The target is a DUF4031 domain-containing protein: MSVYVDRAKVPFKGQEWCHLMADTLEELHHFAQMLEIDARLFHRSASYPHYDITLQMRVMAIAYGAIDADRKTIIACGKKLKLQLNQSL

The starting binder is a nanobody: QVQLQESGGGLVQAGGSLRLSCAASERISSLNGMGWYRQAPGKEREFVATISRGDLTRYADSVKGRFTISRDNAKNTVYLQMNSLKPEDTAVYYCAAFSLRGGEFTVYWGQGTQVTVSS

Here is the predicted structure of the unmutated complex.
Amino acid sequence: MSVYVDRAKVPFKGQEWCHLMADTLEELHHFAQMLEIDARLFHRSASYPHYDITLQMRVMAIAYGAIDADRKTIIACGKKLKLQLNQSL
Amino acid sequence: QVQLQESGGGLVQAGGSLRLSCAASERISSLNGMGWYRQAPGKEREFVATISRGDLTRYADSVKGRFTISRDNAKNTVYLQMNSLKPEDTAVYYCAAFSLRGGEFTVYWGQGTQVTVSS
Repeated sequence: MSVYVDRAKVPFKGQEWCHLMADTLEELHHFAQMLEIDARLFHRSASYPHYDITLQMRVMAIAYGAIDADRKTIIACGKKLKLQLNQSL
Repeated sequence: QVQLQESGGGLVQAGGSLRLSCAASERISSLNGMGWYRQAPGKEREFVATISRGDLTRYADSVKGRFTISRDNAKNTVYLQMNSLKPEDTAVYYCAAFSLRGGEFTVYWGQGTQVTVSS
């Protein structure tokens, strides 16, 4: 199972940000814990569940084995995560 | 300024085992994490395994169930136990250390150790 970073460059508070996703929510949260990403950066109500990460943290994520993913892969991954989140009851 | 020295590489028959070691010049408990990467001739360096300072581990799918990363903070050393080796595991294996200090992310690399798996 894989973890992905997208290619977004969203400006916010003087930095650029992108999104961290994974094939499962469990894998996503485990990977975020490995990188010590603040849990407040997880957005479950967005278009797709993800963590916001800086472009600096994107480099670290790739070093830890995250895949630099194209838009098609990100959309497919996000749909899978959203289904898991909706079924977690 | 982290210096890393790998050891334990060599020639092994398919199905065999090797244990790689990577000694660090700084306390590994103060680093954000450490990992193993490999590069076969003509290919890009690829992720193999990582261990965070909180002892969380992650593996490439191609090595899950066969390789185990671990560390010994007292010896400032990270290990890669490689079992059930296959010819496609043949590569130079690099140790890496990860440091996020003052908002700067740095990767320190070792010199590499050759692993050759004969069929």

The site centres on two helical stretches of the target, E27 to L35 and Q56 to Y64, with the adjoining loop residues E36 and G65 and the N-terminal M1 to V3. Numbering is sequential along each chain and follows no antibody scheme. All structures and outcomes here are computed, not measured.

## Variant 1

Q: How would G33F+S52Y change engagement with the target?

A: Predicted engagement weakens greatly, so the starting design remains the baseline. Binder G33 in CDR1 grazes target Y64, and S52 in CDR2 rests against target M34. The variant has no reliable pose, suggesting too little room for one or both rings.

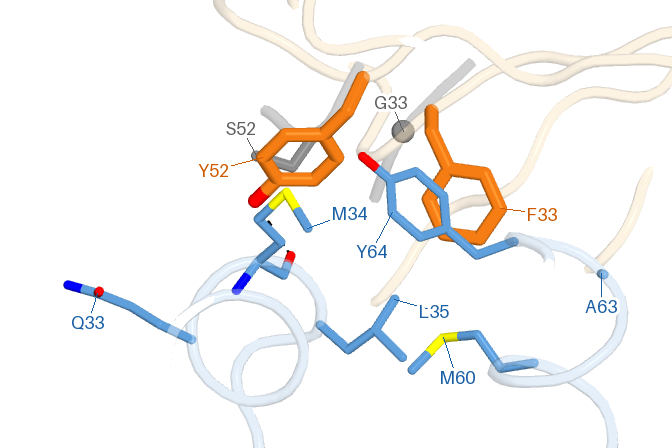
S52Y and G33F near target M34 and Y64, with old side chains gray, new ones orange and target residues blue. Dashes in these pictures mark polar contacts in a single prediction; the description keeps to bonds found in a majority of the models.

## Variant 2

Q: True or false: L56F+F105Q would boost affinity.

A: False; predicted affinity falls sharply. In the baseline, CDR2's L56 lies against target H30, Q33 and M34, while CDR3's F105 covers target V59, M60 and A63. The variant cannot be placed confidently. Polar glutamine may suit the latter, nonpolar patch poorly, though either substitution could be responsible.

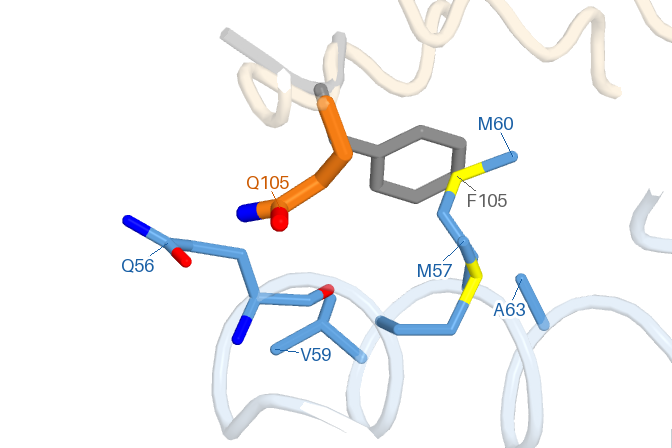
F105Q beside target V59, M60 and A63.

## Variant 3

Q: Does T57V+E104Q make this binder stickier?

A: No, it is modelled as about equally sticky, and the baseline stays. Before and after, CDR2 position 57 only brushes target H30 and M34, and CDR3 position 104 skims target Q56. Neither the hydroxyl nor the charge seems to contribute much.

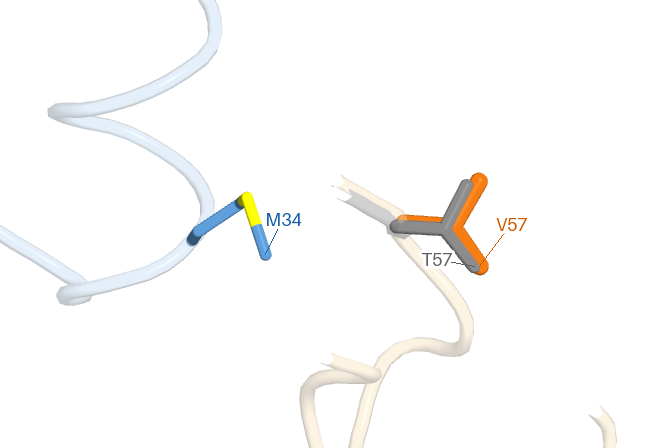
T57V beside target M34.

## Variant 4

Q: In which direction does N32D+S52K shift affinity?

A: Upward; predicted affinity rises, and this becomes the baseline. In CDR1, D32 gives up asparagine's contact with target M60 but keeps the backbone hydrogen bond to target Y64 and adds another bond to it. The longer K52 reaches target L35 and Y64 as well as M34. Binder G33 and Y37 gain hydrogen bonds to target Y64 and I62, respectively. Either substitution could drive the gain.

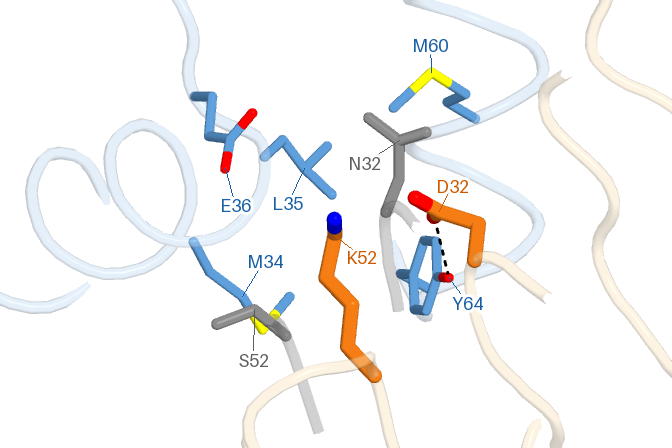
S52K and N32D near target M34, L35, M60 and Y64.

## Variant 5

Q: Can you tell whether binding gets worse or better with D32H+R58H?

A: Much worse, the prediction says. Binder H32 lies against target L35, M60 and Y64 without aspartate's hydrogen bonds. In CDR2, H58 loses arginine's salt bridge to target E27 and sits by target A63, Y64 and G65. The pose shifts, and binder G33 and Y37 lose their hydrogen bonds, which may explain the drop.

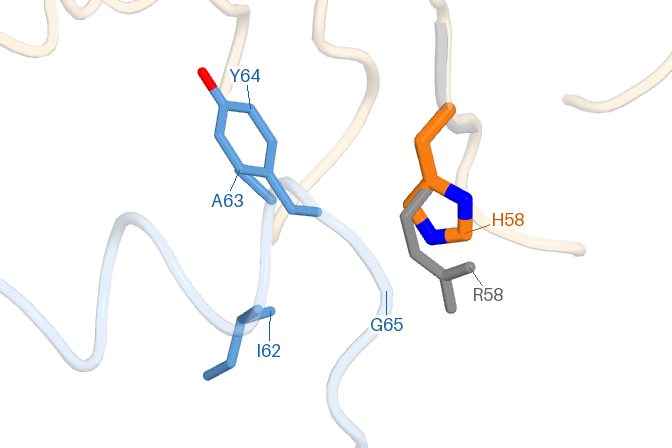
R58H near target A63, Y64 and G65, with the old binder laid onto the new pose.

## Variant 6

Q: How would F98Y+F105Y change engagement?

A: Modelled engagement weakens. In CDR3, Y98 keeps target A63 and Y64, adding M60 and a hydrogen bond to the A63 backbone. Binder Y105 retains target M60 but leaves V59, A63 and Y64 for Q56 and M57. That displacement may outweigh the new bonding.

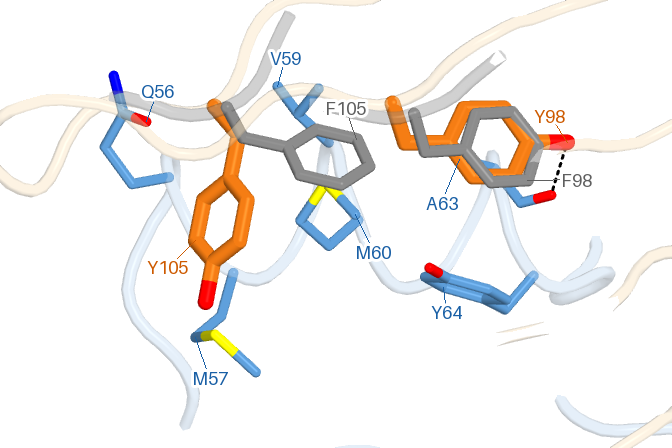
F105Y and F98Y near target Q56, M60, A63 and Y64.

## Variant 7

Q: True or false: K52S+R58H would boost affinity.

A: True, predicted affinity goes up, and the new baseline carries D32, S52 and H58. The restored serine touches only target M34. Binder H58 gives up the salt bridge to target E27 and nestles against target F31, M34 and G65. Binder T50 gains a hydrogen bond to the target Y64 backbone, and binder L56 settles against target H30 and Q33. A closer CDR2 fit plausibly repays the lost charge pair.

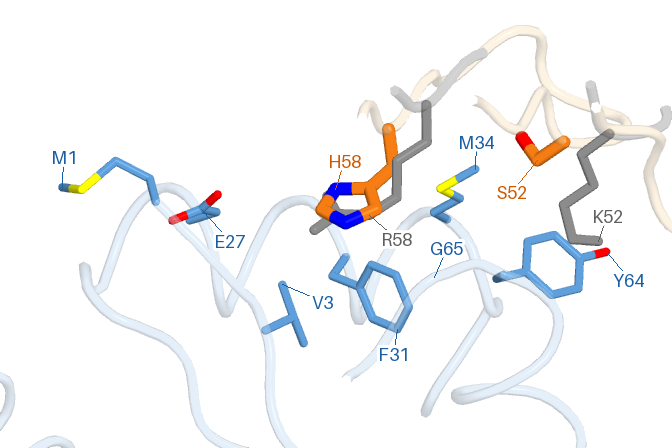
R58H and K52S near target E27, F31, M34 and G65.

## Variant 8

Q: Does G33R+L100K make this binder stickier?

A: No, it is predicted to be far less sticky. The baseline's G33 backbone bonds to target Y64, and CDR3's L100 touches target M60. No dependable pose emerges, perhaps because long, charged side chains suit neither a tight space nor a greasy partner.

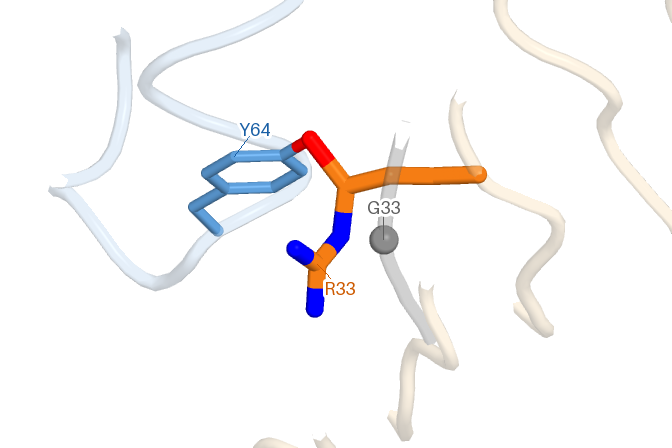
G33R beside target Y64.

## Variant 9

Q: In which direction does S30D+H58N shift affinity?

A: Steeply downward, as computed. CDR1 position 30 makes no lasting contact either way. Binder N58 keeps target F31 and M34 and bonds to the target Y64 backbone, but loses G65. Framework Y37 also loses its bond to target I62. Asparagine may fill this space less well than a ring.

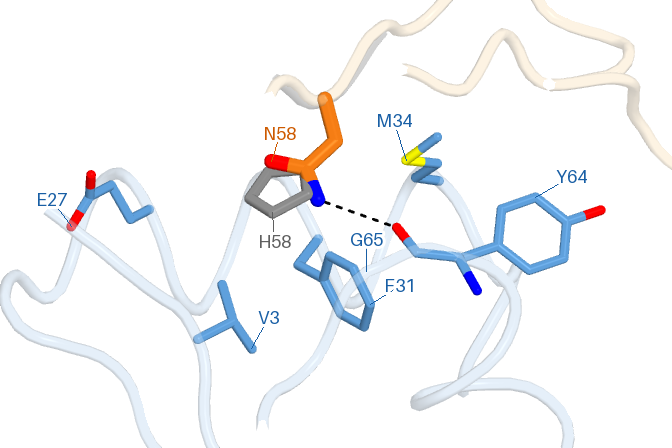
H58N near target F31, M34, Y64 and G65.

## Variant 10

Q: Does binding get worse or better with H58N+S99T?

A: It is expected to get much worse. CDR3 position 99 has no stable contact before or after. Binder N58 trades packing against target F31, M34 and G65 for bonds to the backbone of target I62 and A66. The repeated drop points toward H58N, without isolating it.

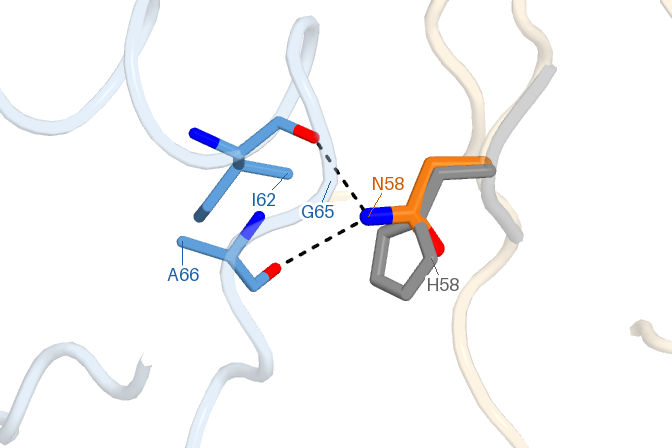
H58N near target I62, G65 and A66, with the old binder laid onto the new pose.

## Variant 11

Q: How would H58Y+F105L change engagement?

A: Predicted engagement weakens. Binder Y58 keeps histidine's partners and reaches target V3, bonding to its backbone. The smaller L105 loses target A63, however, and hydrogen bonds from binder G33, Y37 and D61 to target Y64, I62 and S2 disappear. The local gain apparently cannot cover these losses.

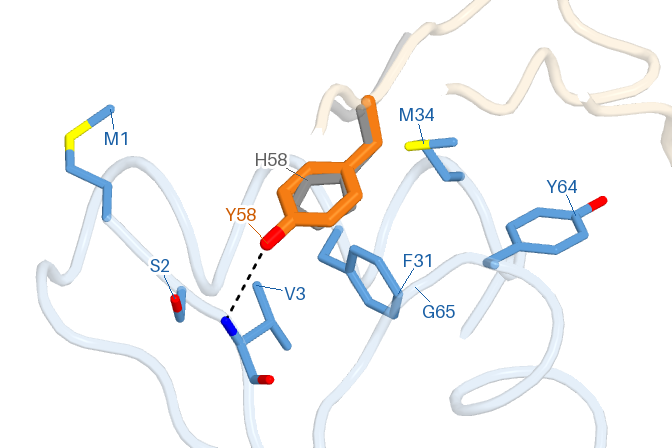
H58Y near target V3, F31, M34 and G65.

## Variant 12

Q: True or false: T50W+V107L would boost affinity.

A: False; computed affinity plunges, and the pose is uncertain. In the baseline, CDR2's T50 both touches target Y64 and bonds to its backbone, whereas CDR3's V107 hardly reaches target A63. Crowding by tryptophan is the likelier cause.

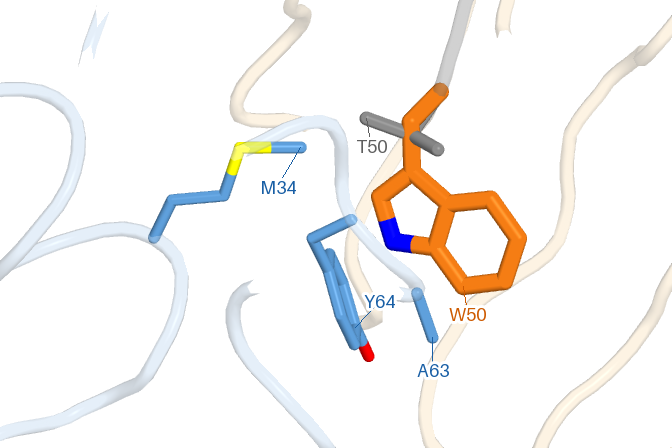
T50W near target M34, A63 and Y64, with the variant laid onto the earlier design's pose.

## Variant 13

Q: Does L56Y+F105L make this binder stickier?

A: No, far less sticky in the prediction. Binder Y56 keeps leucine's partners, while L105 again loses target A63. Binder G33, Y37 and G103 lose hydrogen bonds, and framework D61 approaches the similarly charged target D23. The cost seems spread across the interface.

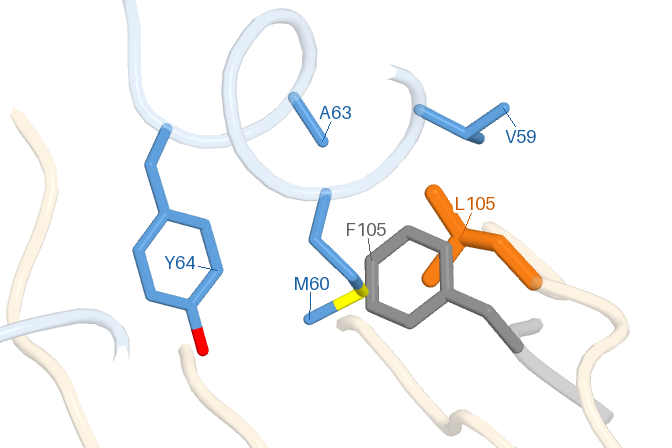
F105L near target V59, M60 and A63.

## Variant 14

Q: In which direction does H58Y+F98I shift affinity?

A: Downward; predicted affinity drops heavily. Binder Y58 again reaches target V3, and I98 retains target A63 and Y64. Binder D61 loses its bond to target S2, and L100 leaves target M60. These modest changes do not explain so large a fall.

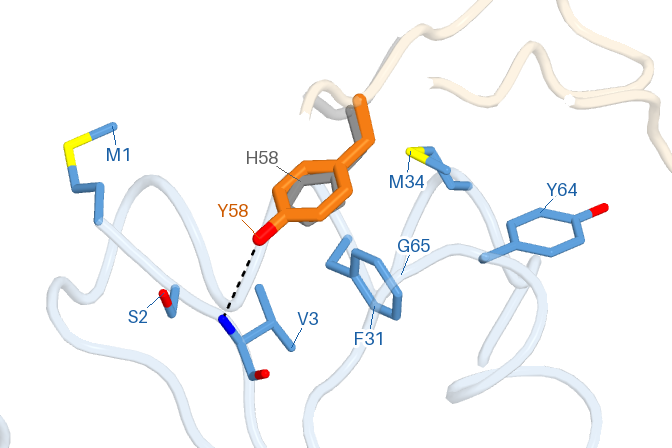
H58Y near target S2, V3, F31 and M34.

## Variant 15

Q: Can you tell whether binding gets worse or better with D32H+G54R?

A: Better, as modelled, and both enter the baseline. Binder H32 keeps the backbone bond to target Y64, bonds to it further, and lies against target L35, M60 and Y64. In CDR2, R54 forms a salt bridge with target E36 where glycine had no steady partner. Variant 5 also carries H32 and H58, but with K52 and G54, so their surroundings appear to matter.

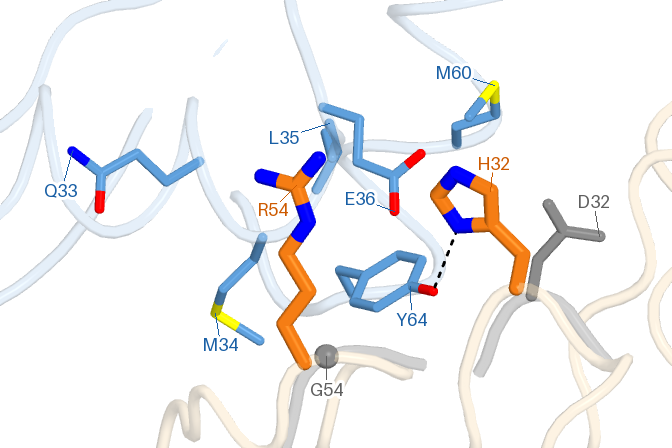
D32H and G54R near target L35, E36, M60 and Y64.

## Variant 16

Q: How would T50H+S52T change engagement?

A: Computed engagement weakens greatly. Binder T52 still touches target M34. Binder H50 meets target M34 and Y64 but lacks threonine's hydrogen bond, and binder H32, G33 and Y37 lose bonds too. As with tryptophan, bulk at position 50 may pry this network apart.

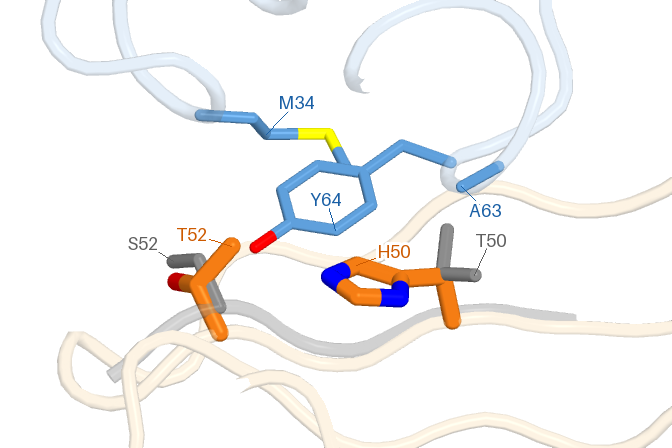
T50H and S52T near target M34, A63 and Y64.

## Variant 17

Q: True or false: S52G+F98Y would boost affinity.

A: False; predicted affinity goes down, and the baseline stays. Without a side chain, binder G52 only grazes target M34 and Y64. Binder Y98 again bonds to the target A63 backbone, which may not repay the cost of burying a hydroxyl or losing serine's packing.

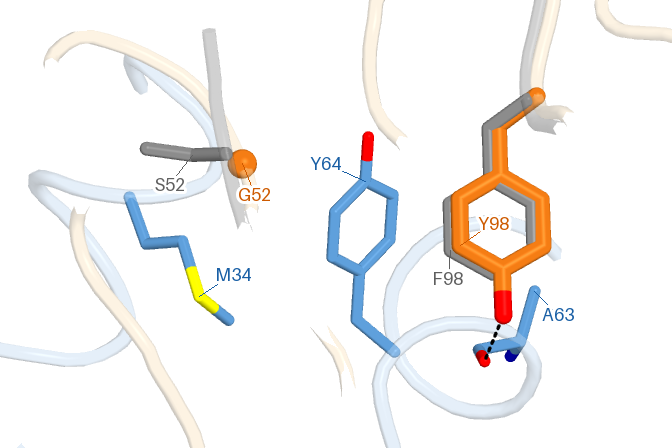
F98Y and S52G near target M34, A63 and Y64.

## The final design

Variant 15 is the best overall. It differs from the start by N32H+G54R+R58H and is predicted to bind far better, with a confidently modelled interface.

Its sequence is: QVQLQESGGGLVQAGGSLRLSCAASERISSLHGMGWYRQAPGKEREFVATISRRDLTHYADSVKGRFTISRDNAKNTVYLQMNSLKPEDTAVYYCAAFSLRGGEFTVYWGQGTQVTVSS

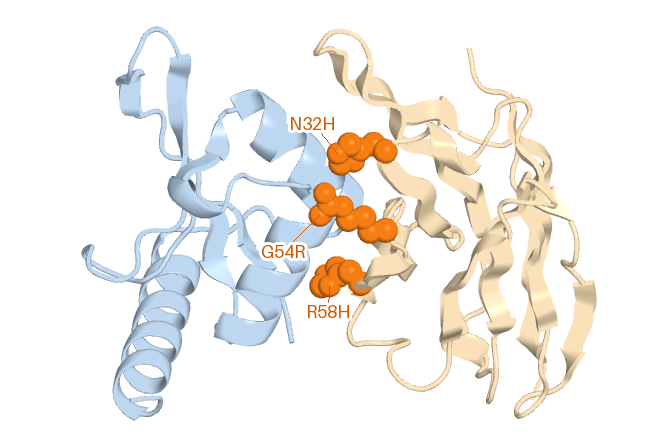
The final complex, with the target pale blue, the binder pale orange and side chains that differ from the start as orange spheres.

The predictions favor a binder that surrounds target I62 to Y64 with hydrogen bonds from H32, G33, Y37 and T50, backed by the rings of F47 and F98. They favor phenylalanine at binder position 105 over target V59, M60 and A63, and serine at 52, leucine at 56 and histidine at 58 around target M34. At the edges, binder R53 and R54 pair with target E36, while binder D61 holds the target's N-terminus.

Because substitutions come in pairs, individual blame remains an inference. Still, the predictions argue against bulk at binder positions 33 and 50, aromatic rings at 56, asparagine or tyrosine at 58, and replacing F98 or F105. Above all, they favor preserving the network around target Y64 over adding a contact at its expense.